# Side-chain changes in a minibinder against a bacterial heavy metal-responsive regulator

The starting design is a helical minibinder of 75 residues that lays its first and third helices against a bacterial heavy metal-responsive transcriptional regulator.

Target sequence: MKARAPITGARLLAGEVAKELGVGVQTLHFYEQQQLIPRPPRSESGYRLYPLEIIGRLRFIRKAQALGFSLDEIKEILGLVKQGTSPCGAVQKAMTQKLEEVDRRLEKLRGFRSELASLVAQAATLSVQKADARVCSIVEEAPPLADSSVTRPRLSRKNKPRGN

Starting binder sequence: QSEVEGMTVDDFFERLDYFLEKGKMEEAKRFFREYVKVNPKEEVIEYFEENRSDIEAIYDEEELAFLEKLIEELQ

Co-folded model of the target and the binder:
């Protein structure tokens, strides 16, 4: 089918846009519903018709989401660009706050890595001390897990034995 | 064959959305069933699951229940 009206500029079907971005068409519908992109006109057959410029906007939205920006933060940035206002202060503040969040996540991951490395070293020591070919001594000699009958079990607790 | 044979799964879901938006549930059901007669139903199931979070975000409870039932009938 060739649903065609005279239009200035190239138009893309939702399936073409979705393929270019590596997403489903529902992702585009979601962005439309969230007002991150304008509602596109439809063809006679009911298919959405996107201007070619939408690709750049969608790539920005996806990149910002991957960096951890919320939809509201993205919408604010897009609104500043549309108004021709210099967004430098607001964008810089948002990026600074996001960098701080990323730094906090890196610290947590680094801590987890340290705990795992310690557990691996402990397991190696236990295996060396047990020469008998019984059941794996890591399982038998590991400290019991913290009592999880309380409301908030923790995976690593300094003042309690580790689980079996 | 049919006008839906060889239609991409993206275009299939785009047109399905049009029927749902217009409240044409019987037409949507008929279109869905015509598509899966001549195209791989596994592709439809996989696409639905890959996009489940967005599908759940854009459709109301009645539309979701409708889609879920059709997907379940394929499995």
């Amino acid at each position: 089918m060739k649903a065609r009206a005279p239009i200035t500029g190239a138009r893309l079907l939702a399936g073409e846009v979705a393929k270019e971005l590596g997403v489903g068409v529902q992702t585009l519908h979601f962005y439309e519903q969230q007002q991150l992109i304008p509602r596109p006109p439809r063809s006679e057959s009911g298919y959405r018709l996107y201007p070619l410029e939408i690709i750049g906007r969608l790539r920005f939205i996806r990149k910002a989401q991957a960096l951890g920006f919320s939809l509201d933060e993205i919408k604010e940035i897009l609104g500043l660009v549309k108004q021709g206002t210099s967004p430098c202060g607001a964008v810089q503040k948002a990026m600074t706050q996001k960098l701080e969040e990323v730094d906090r996540r890196l610290e947590k991951l680094r801590g987890f890595r340290s705990e795992l490395a310690s557990l691996v070293a402990q397991a190696a020591t236990l295996s060396v001390q047990k020469a008998d070919a019984r059941v794996c001594s890591i399982v038998e000699e590991a400290p019991p897990l913290a009592d999880s009958s309380v409301t908030r079990p923790r995976l690593s607790r300094k003042n309690k034995p580790r689980g079996n | 064959q049919s006008e839906v044979e060889g239609m991409t799964v993206d275009d299939f879901f785009e047109r399905l959305d049009y029927f749902l938006e217009k409240g044409k549930m019987e037409e949507a059901k008929r279109f869905f069933r015509e598509y899966v007669k001549v195209n791989p139903k596994e592709e439809v199931i996989e696409y639905f699951e890959e996009n489940r979070s967005d599908i759940e975000a854009i459709y109301d409870e009645e539309e979701l229940a409708f889609l879920e039932k059709l997907i379940e009938e394929l499995q």

Binder helix 1 presents a row of acidic side chains, Asp10, Glu14, Asp17 and Glu21, and the last three form salt bridges with a target loop carrying Arg42 and Arg48. Binder helix 3 lies along the target helix that bears Gln26, Thr27, His29, Phe30 and Gln33. Both chains have a tyrosine at position 47, so I specify which is meant.

All structures and binding effects described here are inferred by computation, and none has been observed experimentally. Each variant is compared with the parent, the best design up to that point.

## D54H

Asp54, on binder helix 3, rests against the target's Gln26 and Thr27 and hydrogen bonds to the threonine. With histidine here, the variant is expected to be a stronger binder, and it becomes the parent.

His54 keeps those interactions and also reaches target Phe30. An imidazole can hydrogen bond while offering a flat face to an aromatic neighbor, which probably suits this partly polar, partly hydrophobic spot better than a carboxylate does. The gain comes even though binder Arg15 loses its hydrogen bond to the backbone of target Ser45.

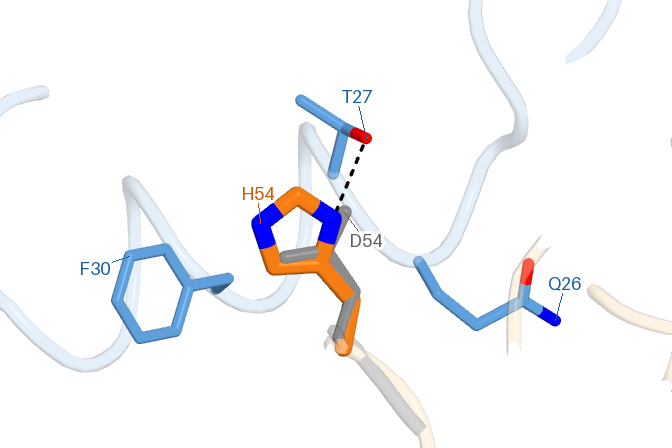
D54H beside target Gln26, Thr27 and Phe30, with the old side chain in gray, the new one in orange and target residues in blue. Throughout, dashed lines are the polar contacts of just the one model drawn; some don't hold up in repeat predictions, and the text doesn't count them.

## N51Q

One turn back along helix 3, binder Asn51 hydrogen bonds to the backbone of target Gly24. Lengthening it to glutamine gives a variant that ranks worse, so asparagine stays.

Gln51 leaves Gly24, lying against target Gln26 and bonding to Thr27 instead. The binder's Tyr47 also loses its hydrogen bond to Gln26, and contacts shift around binder Asp10. The extra methylene seems to carry the amide past its original partner and unsettle its neighbors.

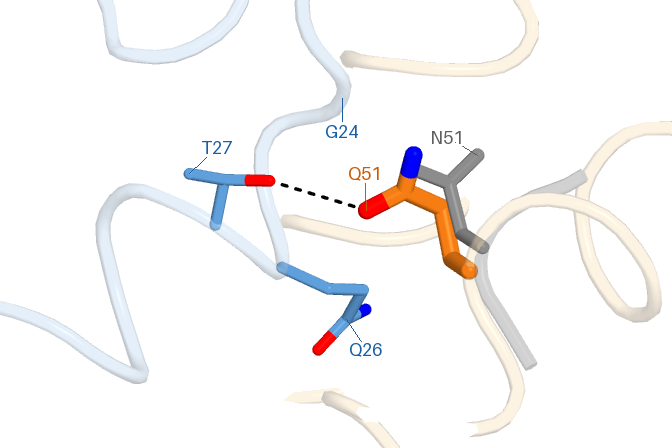
N51Q with target Gly24, Gln26 and Thr27.

## E21R

In the parent, Glu21 of binder helix 1 forms salt bridges with target Arg39 and Arg42. The arginine variant ranks about the same and is not carried forward.

This is surprising, because those bridges disappear, Arg21 sits near the like charge of target Arg48, and binder Asp17 loses its bridge to Arg42. Exposed ion pairs may be worth little here, since water competes for both partners.

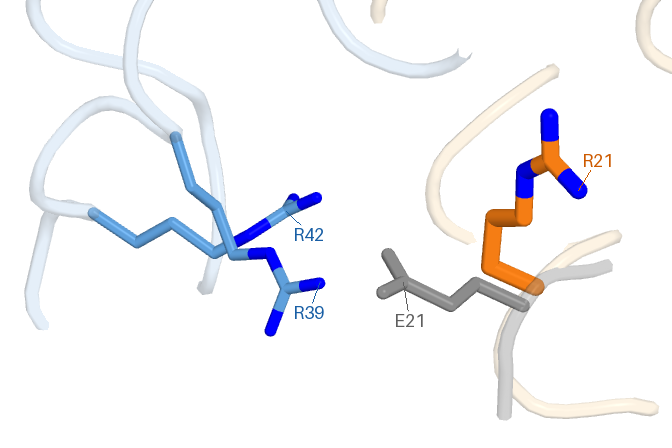
E21R with target Arg39 and Arg42.

## I58L

Binder Ile58 nestles against the target's Gln26, His29 and Phe30, while its backbone hydrogen bonds to Gln33. Substituting its isomer leucine makes a far poorer predicted binder, and Ile58 is retained.

Leu58 keeps the backbone bond and touches His29 and Gln33, but it has left Gln26 and Phe30. Leucine branches one carbon farther from the main chain, so the likely problem is shape, with its bulk falling in the wrong place to meet Phe30. New hydrogen bonds from binder Asp10 and Arg15 do not compensate.

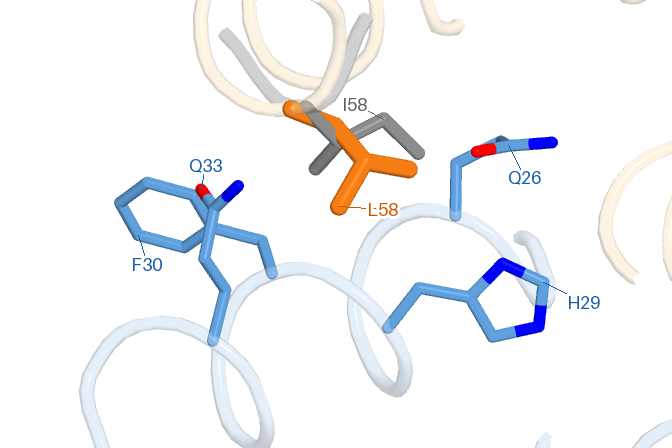
I58L with target Gln26, His29, Phe30 and Gln33.

## Y47W

The binder's Tyr47, on helix 3, covers target Gly24 and Gln26 and hydrogen bonds to both Gln26 and the Val25 backbone. The predicted effect of tryptophan is strongly negative, and the parent stands.

The modelling yields no reliable placement for this variant, so its contacts cannot be interpreted. One possibility is that the larger, rigid indole cannot fit so close to the target's main chain.

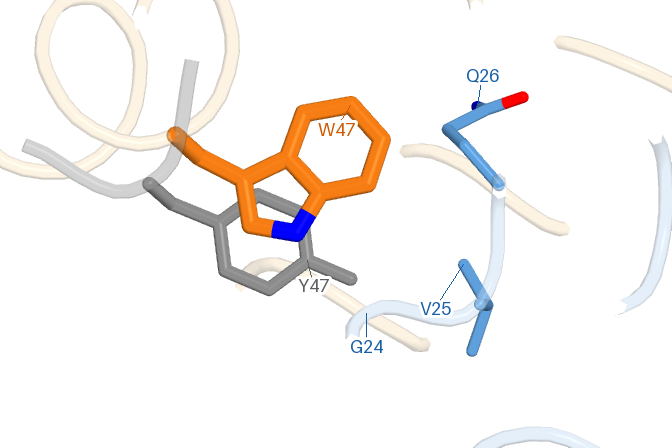
Y47W with target Gly24, Val25 and Gln26.

## Y47Q

The same binder tyrosine, with its contacts to target Gly24, Val25 and Gln26, now becomes glutamine. This variant is superior by the score and takes over as the parent, carrying Y47Q/D54H.

Gln47 lies against Gln26 and hydrogen bonds to it, giving up the other partners. On binder helix 1, Asp10 loses touch with target Gly15 but picks up a bond to the Val25 backbone, Phe13 meets Gln26, and Arg15 regains the Ser45 backbone. A slimmer, flexible polar residue may let helix 1 settle more closely, which would also fit the tryptophan result.

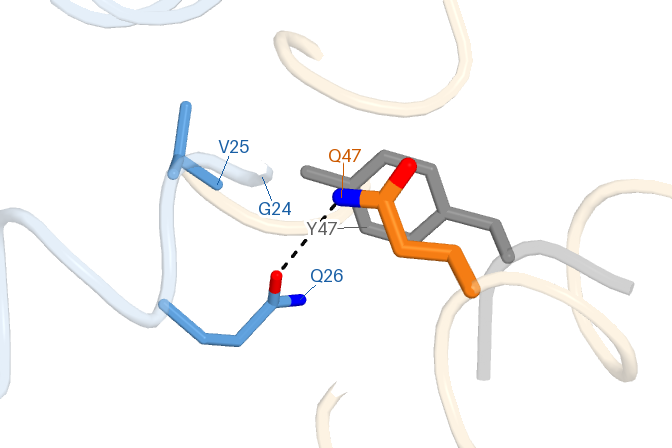
Y47Q with target Gly24, Val25 and Gln26.

## I55S

Binder Ile55 leans on target Gln26. Cutting it back to serine leaves the ranking essentially unchanged, and the parent keeps isoleucine.

Ser55 only grazes Gln26. Elsewhere, binder Ile58 gains contact with Gln33, while Asp17 and Tyr18 lose their interactions with target Arg42. The hydrophobic contact at position 55 appears to contribute little.

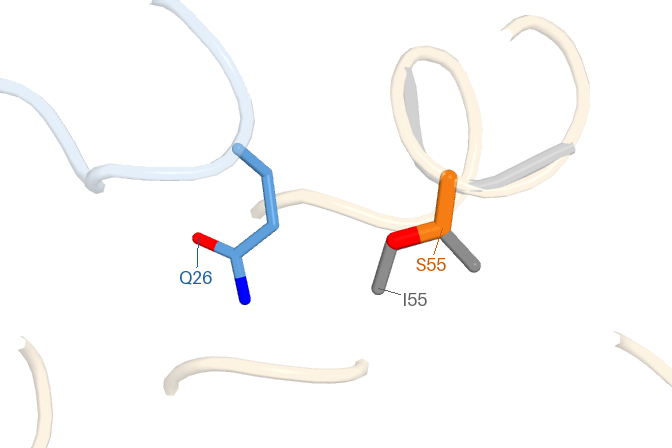
I55S with target Gln26.

## D10N

Asp10 of the binder touches target Val25 and hydrogen bonds to its backbone. Replacing the acid with its amide has a neutral predicted effect, so Asp10 remains.

Asn10 makes the same contacts. Either side chain can accept a hydrogen bond from a backbone NH, which suggests that the charge is dispensable.

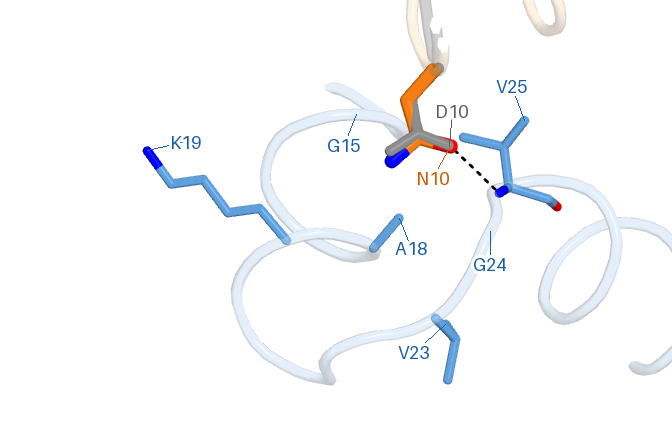
D10N with target Gly15, Ala18, Lys19, Val23, Gly24 and Val25.

## I58V

Binder Ile58, still against target Gln26, His29 and Phe30, is shortened to valine. The variant is level with the parent by the score and is not adopted.

Val58 loses Gln26 but holds His29 and Phe30. The comparison with leucine is useful: both replacements leave Gln26, but only leucine also leaves Phe30. Valine shares isoleucine's beta branch, and that geometry probably preserves the fit against the phenyl ring.

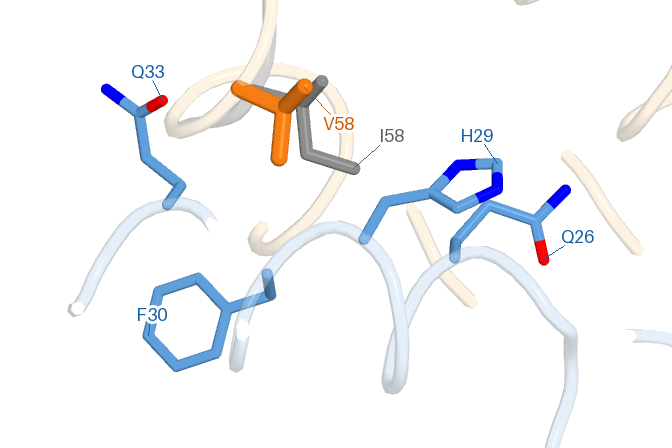
I58V with target Gln26, His29, Phe30 and Gln33.

## K69R

Lys69, on binder helix 4, has no persistent contact with the target. With arginine there the design ranks much as before, and lysine stays.

Arg69 finds no partner on the target either, as one might expect when the charge is conserved and the site is away from the interface.

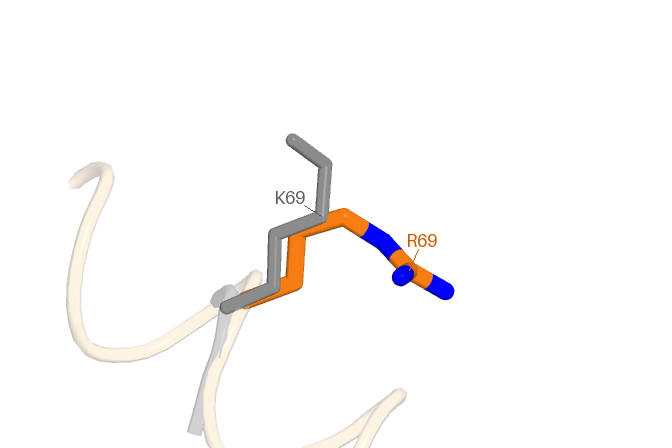
K69R, with no target residue near enough to be drawn.

## Q1N

Gln1 sits in the loop at the binder's N-terminus, with no lasting hold on the target. Asparagine gives a comparable predicted binder, and the parent is kept.

Asn1 is similarly unengaged, so shortening this amide probably alters nothing that the target encounters.

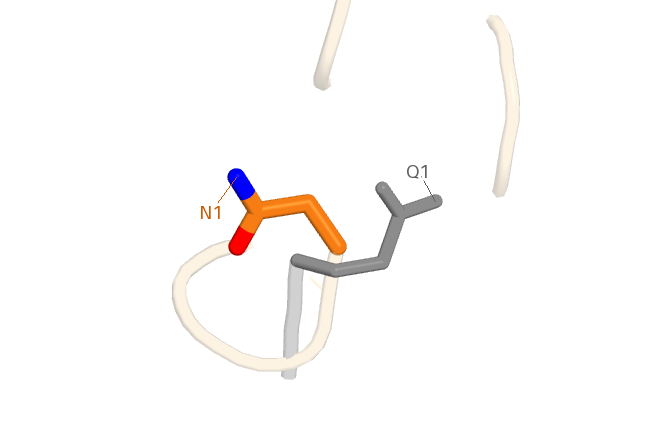
Q1N, with no target residue within drawing range.

## M25F

Met25, on binder helix 2, makes no regular contact with the target. The phenylalanine variant ranks alongside the parent and is set aside.

Phe25 does not engage the target consistently either. Binder Glu21 loses its salt bridge to target Arg39, again at no evident cost.

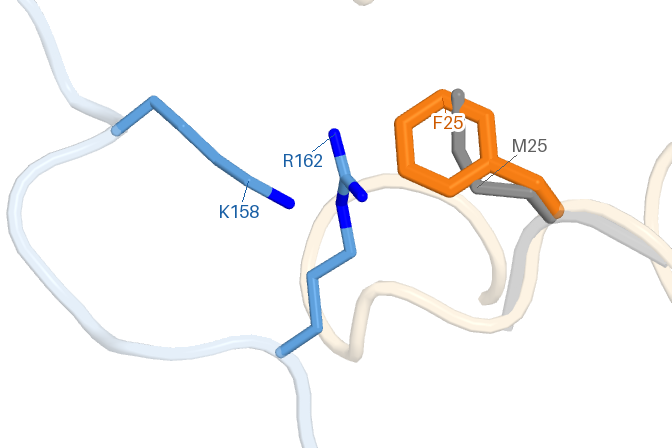
M25F with target Lys158 and Arg162, the old binder superimposed on the new pose.

## E14L

Binder Glu14 lies among the target's Ala14, Tyr47 and Arg48. It hydrogen bonds to His29 and the Arg48 backbone, and forms a salt bridge with the Arg48 side chain. With leucine in its place, the design is expected to be a much weaker binder, and the glutamate stays.

Leu14 touches only Ala14 and Val25, and the whole polar network is gone. Binder Asp10, Phe13 and Arg15 also lose the interactions they gained with Y47Q. The carboxylate probably anchors helix 1 by joining the target's helix to its loop, which a hydrocarbon side chain cannot do.

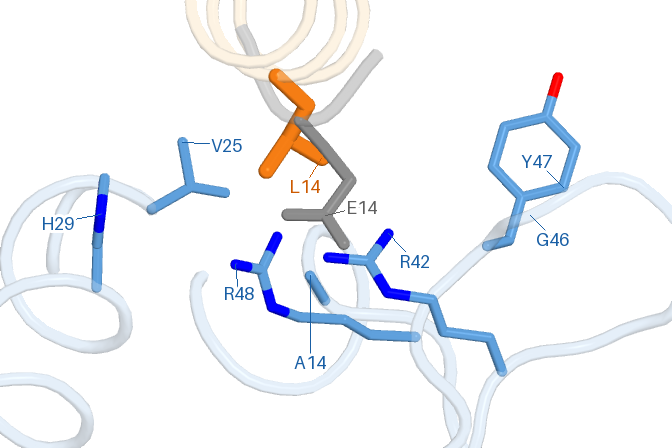
E14L with target Ala14, Val25, His29, Arg42, Gly46, Tyr47 and Arg48.

## E21D

Binder Glu21, paired with target Arg39 and Arg42, is shortened to aspartate. The score does not meaningfully separate variant from parent, and Glu21 is retained.

Asp21 loses both partners and is modelled in a salt bridge with Arg162, near the target's C-terminus. Together with the arginine variant, this suggests that the design does not depend on any particular ion pair at position 21.

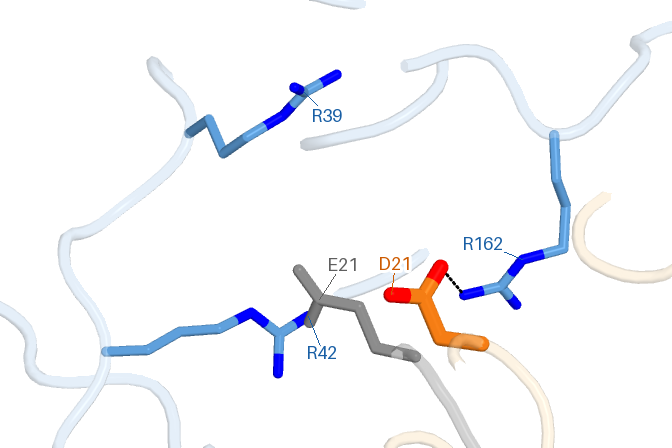
E21D with target Arg39, Arg42 and Arg162.

## D17E

Asp17 of the binder rests on target His29 and forms salt bridges with Arg42 and Arg48. Extending it to glutamate has no appreciable predicted effect, so the parent is unchanged.

Glu17 keeps all these partners. The long, flexible arginines can presumably adjust to a carboxylate at either distance.

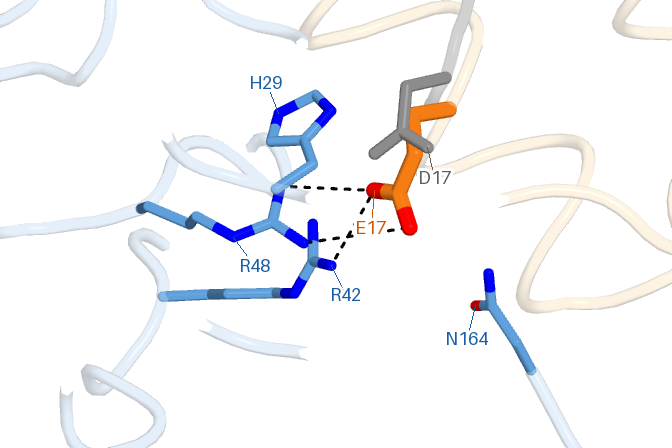
D17E with target His29, Arg42, Arg48 and Asn164.

## Y18W

Binder Tyr18 lies over Arg42 and Gly46 in the target loop. A tryptophan here ranks about equally and is not taken forward.

Trp18 covers the same residues. Glycine leaves the backbone accessible to a flat ring, and there seems to be room for a larger one, though no benefit from it.

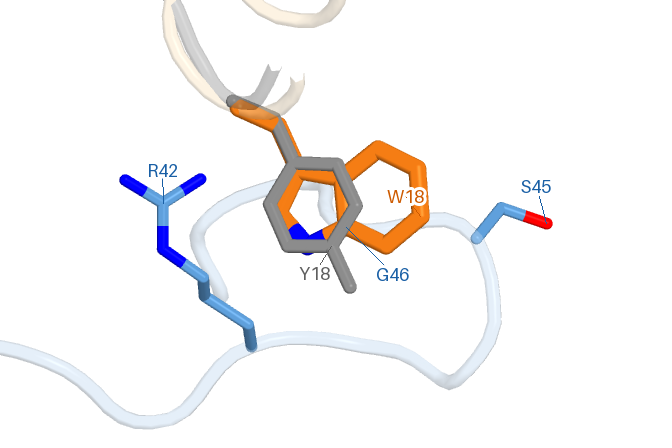
Y18W with target Arg42, Ser45 and Gly46.

## F13Y

Binder Phe13 touches target Gln26 in the parent. Adding a hydroxyl to make tyrosine gives an equivalent predicted binder, and phenylalanine stays.

Tyr13 makes the same contact without gaining a hydrogen bond to the target. The shared ring probably supplies whatever this position contributes.

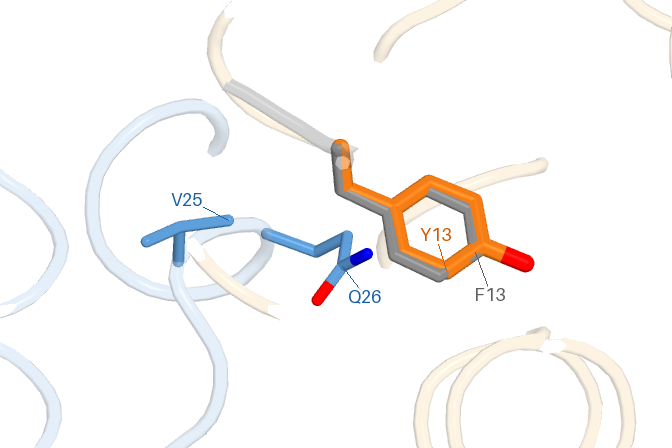
F13Y with target Val25 and Gln26.

## Y18K

Binder Tyr18, the ring over target Arg42 and Gly46, is now exchanged for lysine. The variant is inferior by the score, and the tyrosine is kept.

Lys18 turns toward the target's Tyr47 and hydrogen bonds to the Ser45 backbone, a bond that binder Arg15 loses. Binder Glu14 also sits less closely against target Tyr47 and Arg48. Since tryptophan is tolerated, the likely cost is the loss of an aromatic face, perhaps compounded by adding positive charge beside an arginine-rich loop.

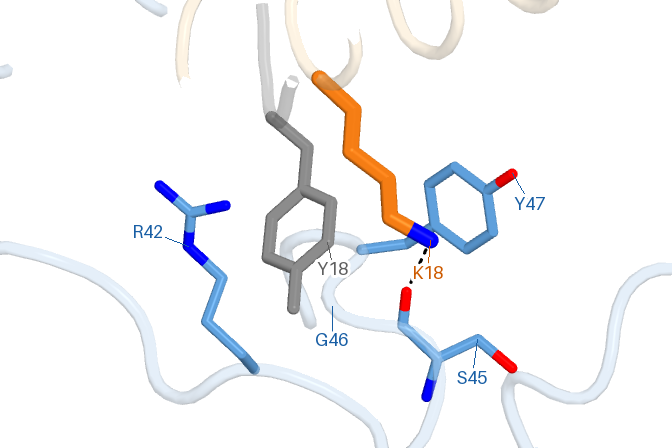
Y18K with target Arg42, Ser45, Gly46 and Tyr47.

## H54G

Binder His54 contacts target Gln26, Thr27 and Phe30 and hydrogen bonds to Thr27. Removing its side chain has a negative predicted effect, so histidine remains.

Gly54 has no sustained contact with the target, and glycine may also destabilize the helix. Histidine ranks above both aspartate and glycine, consistent with a site that rewards reaching Thr27 and Phe30 together.

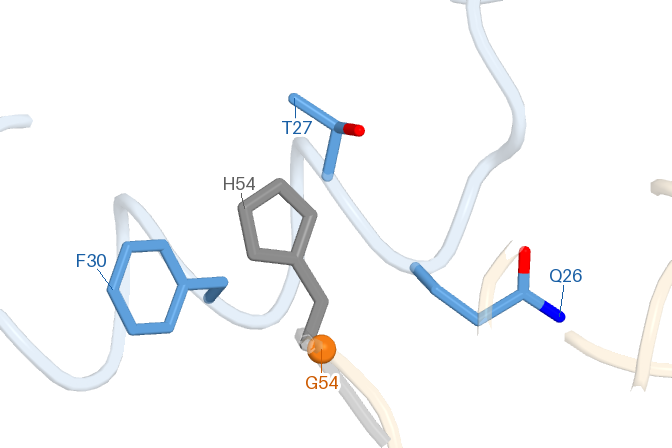
H54G with target Gln26, Thr27 and Phe30.

## The final design

The best design of the run is Y47Q/D54H. It ranks far better than the starting design, and its interface is predicted with confidence.

Final binder sequence: QSEVEGMTVDDFFERLDYFLEKGKMEEAKRFFREYVKVNPKEEVIEQFEENRSHIEAIYDEEELAFLEKLIEELQ

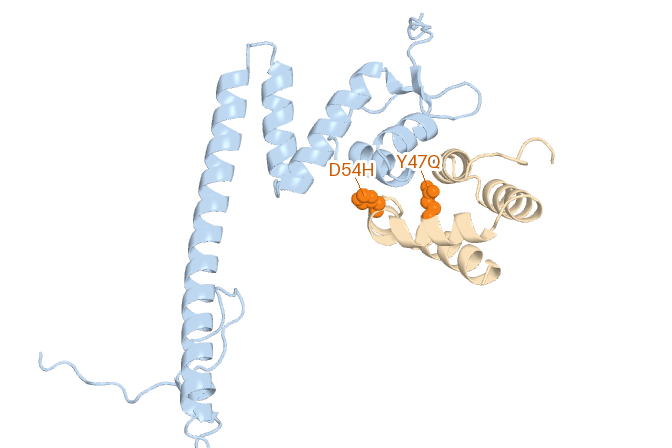
The whole final complex, with the target in pale blue, the binder in pale orange and the side chains that differ from the start as orange spheres.

## What this target wants from a binder

On binder helix 1, the predictions favor a glutamate at position 14 to link target His29 and Arg48, and an aromatic ring at 18 over Arg42 and Gly46. Either acid serves at 17, although a neutral residue is untested there. Position 10 accepts aspartate or asparagine, and 13 accepts phenylalanine or tyrosine.

On binder helix 3, they favor glutamine at 47 against target Gln26, asparagine over glutamine at 51, histidine at 54 to span Thr27 and Phe30, and a beta-branched hydrophobic residue at 58 against His29 and Phe30. Binder positions 1, 21, 25, 55 and 69 are indifferent to the changes tried.

The largest predicted penalties come from leucine in place of the acid at 14, tryptophan at 47 and leucine's different branching at 58. Lysine at 18 and glycine at 54 are also best avoided. Overall, the predictions favor preserving the polar network around binder Glu14 and fitting side chains closely to the target helix from Gln26 to Phe30.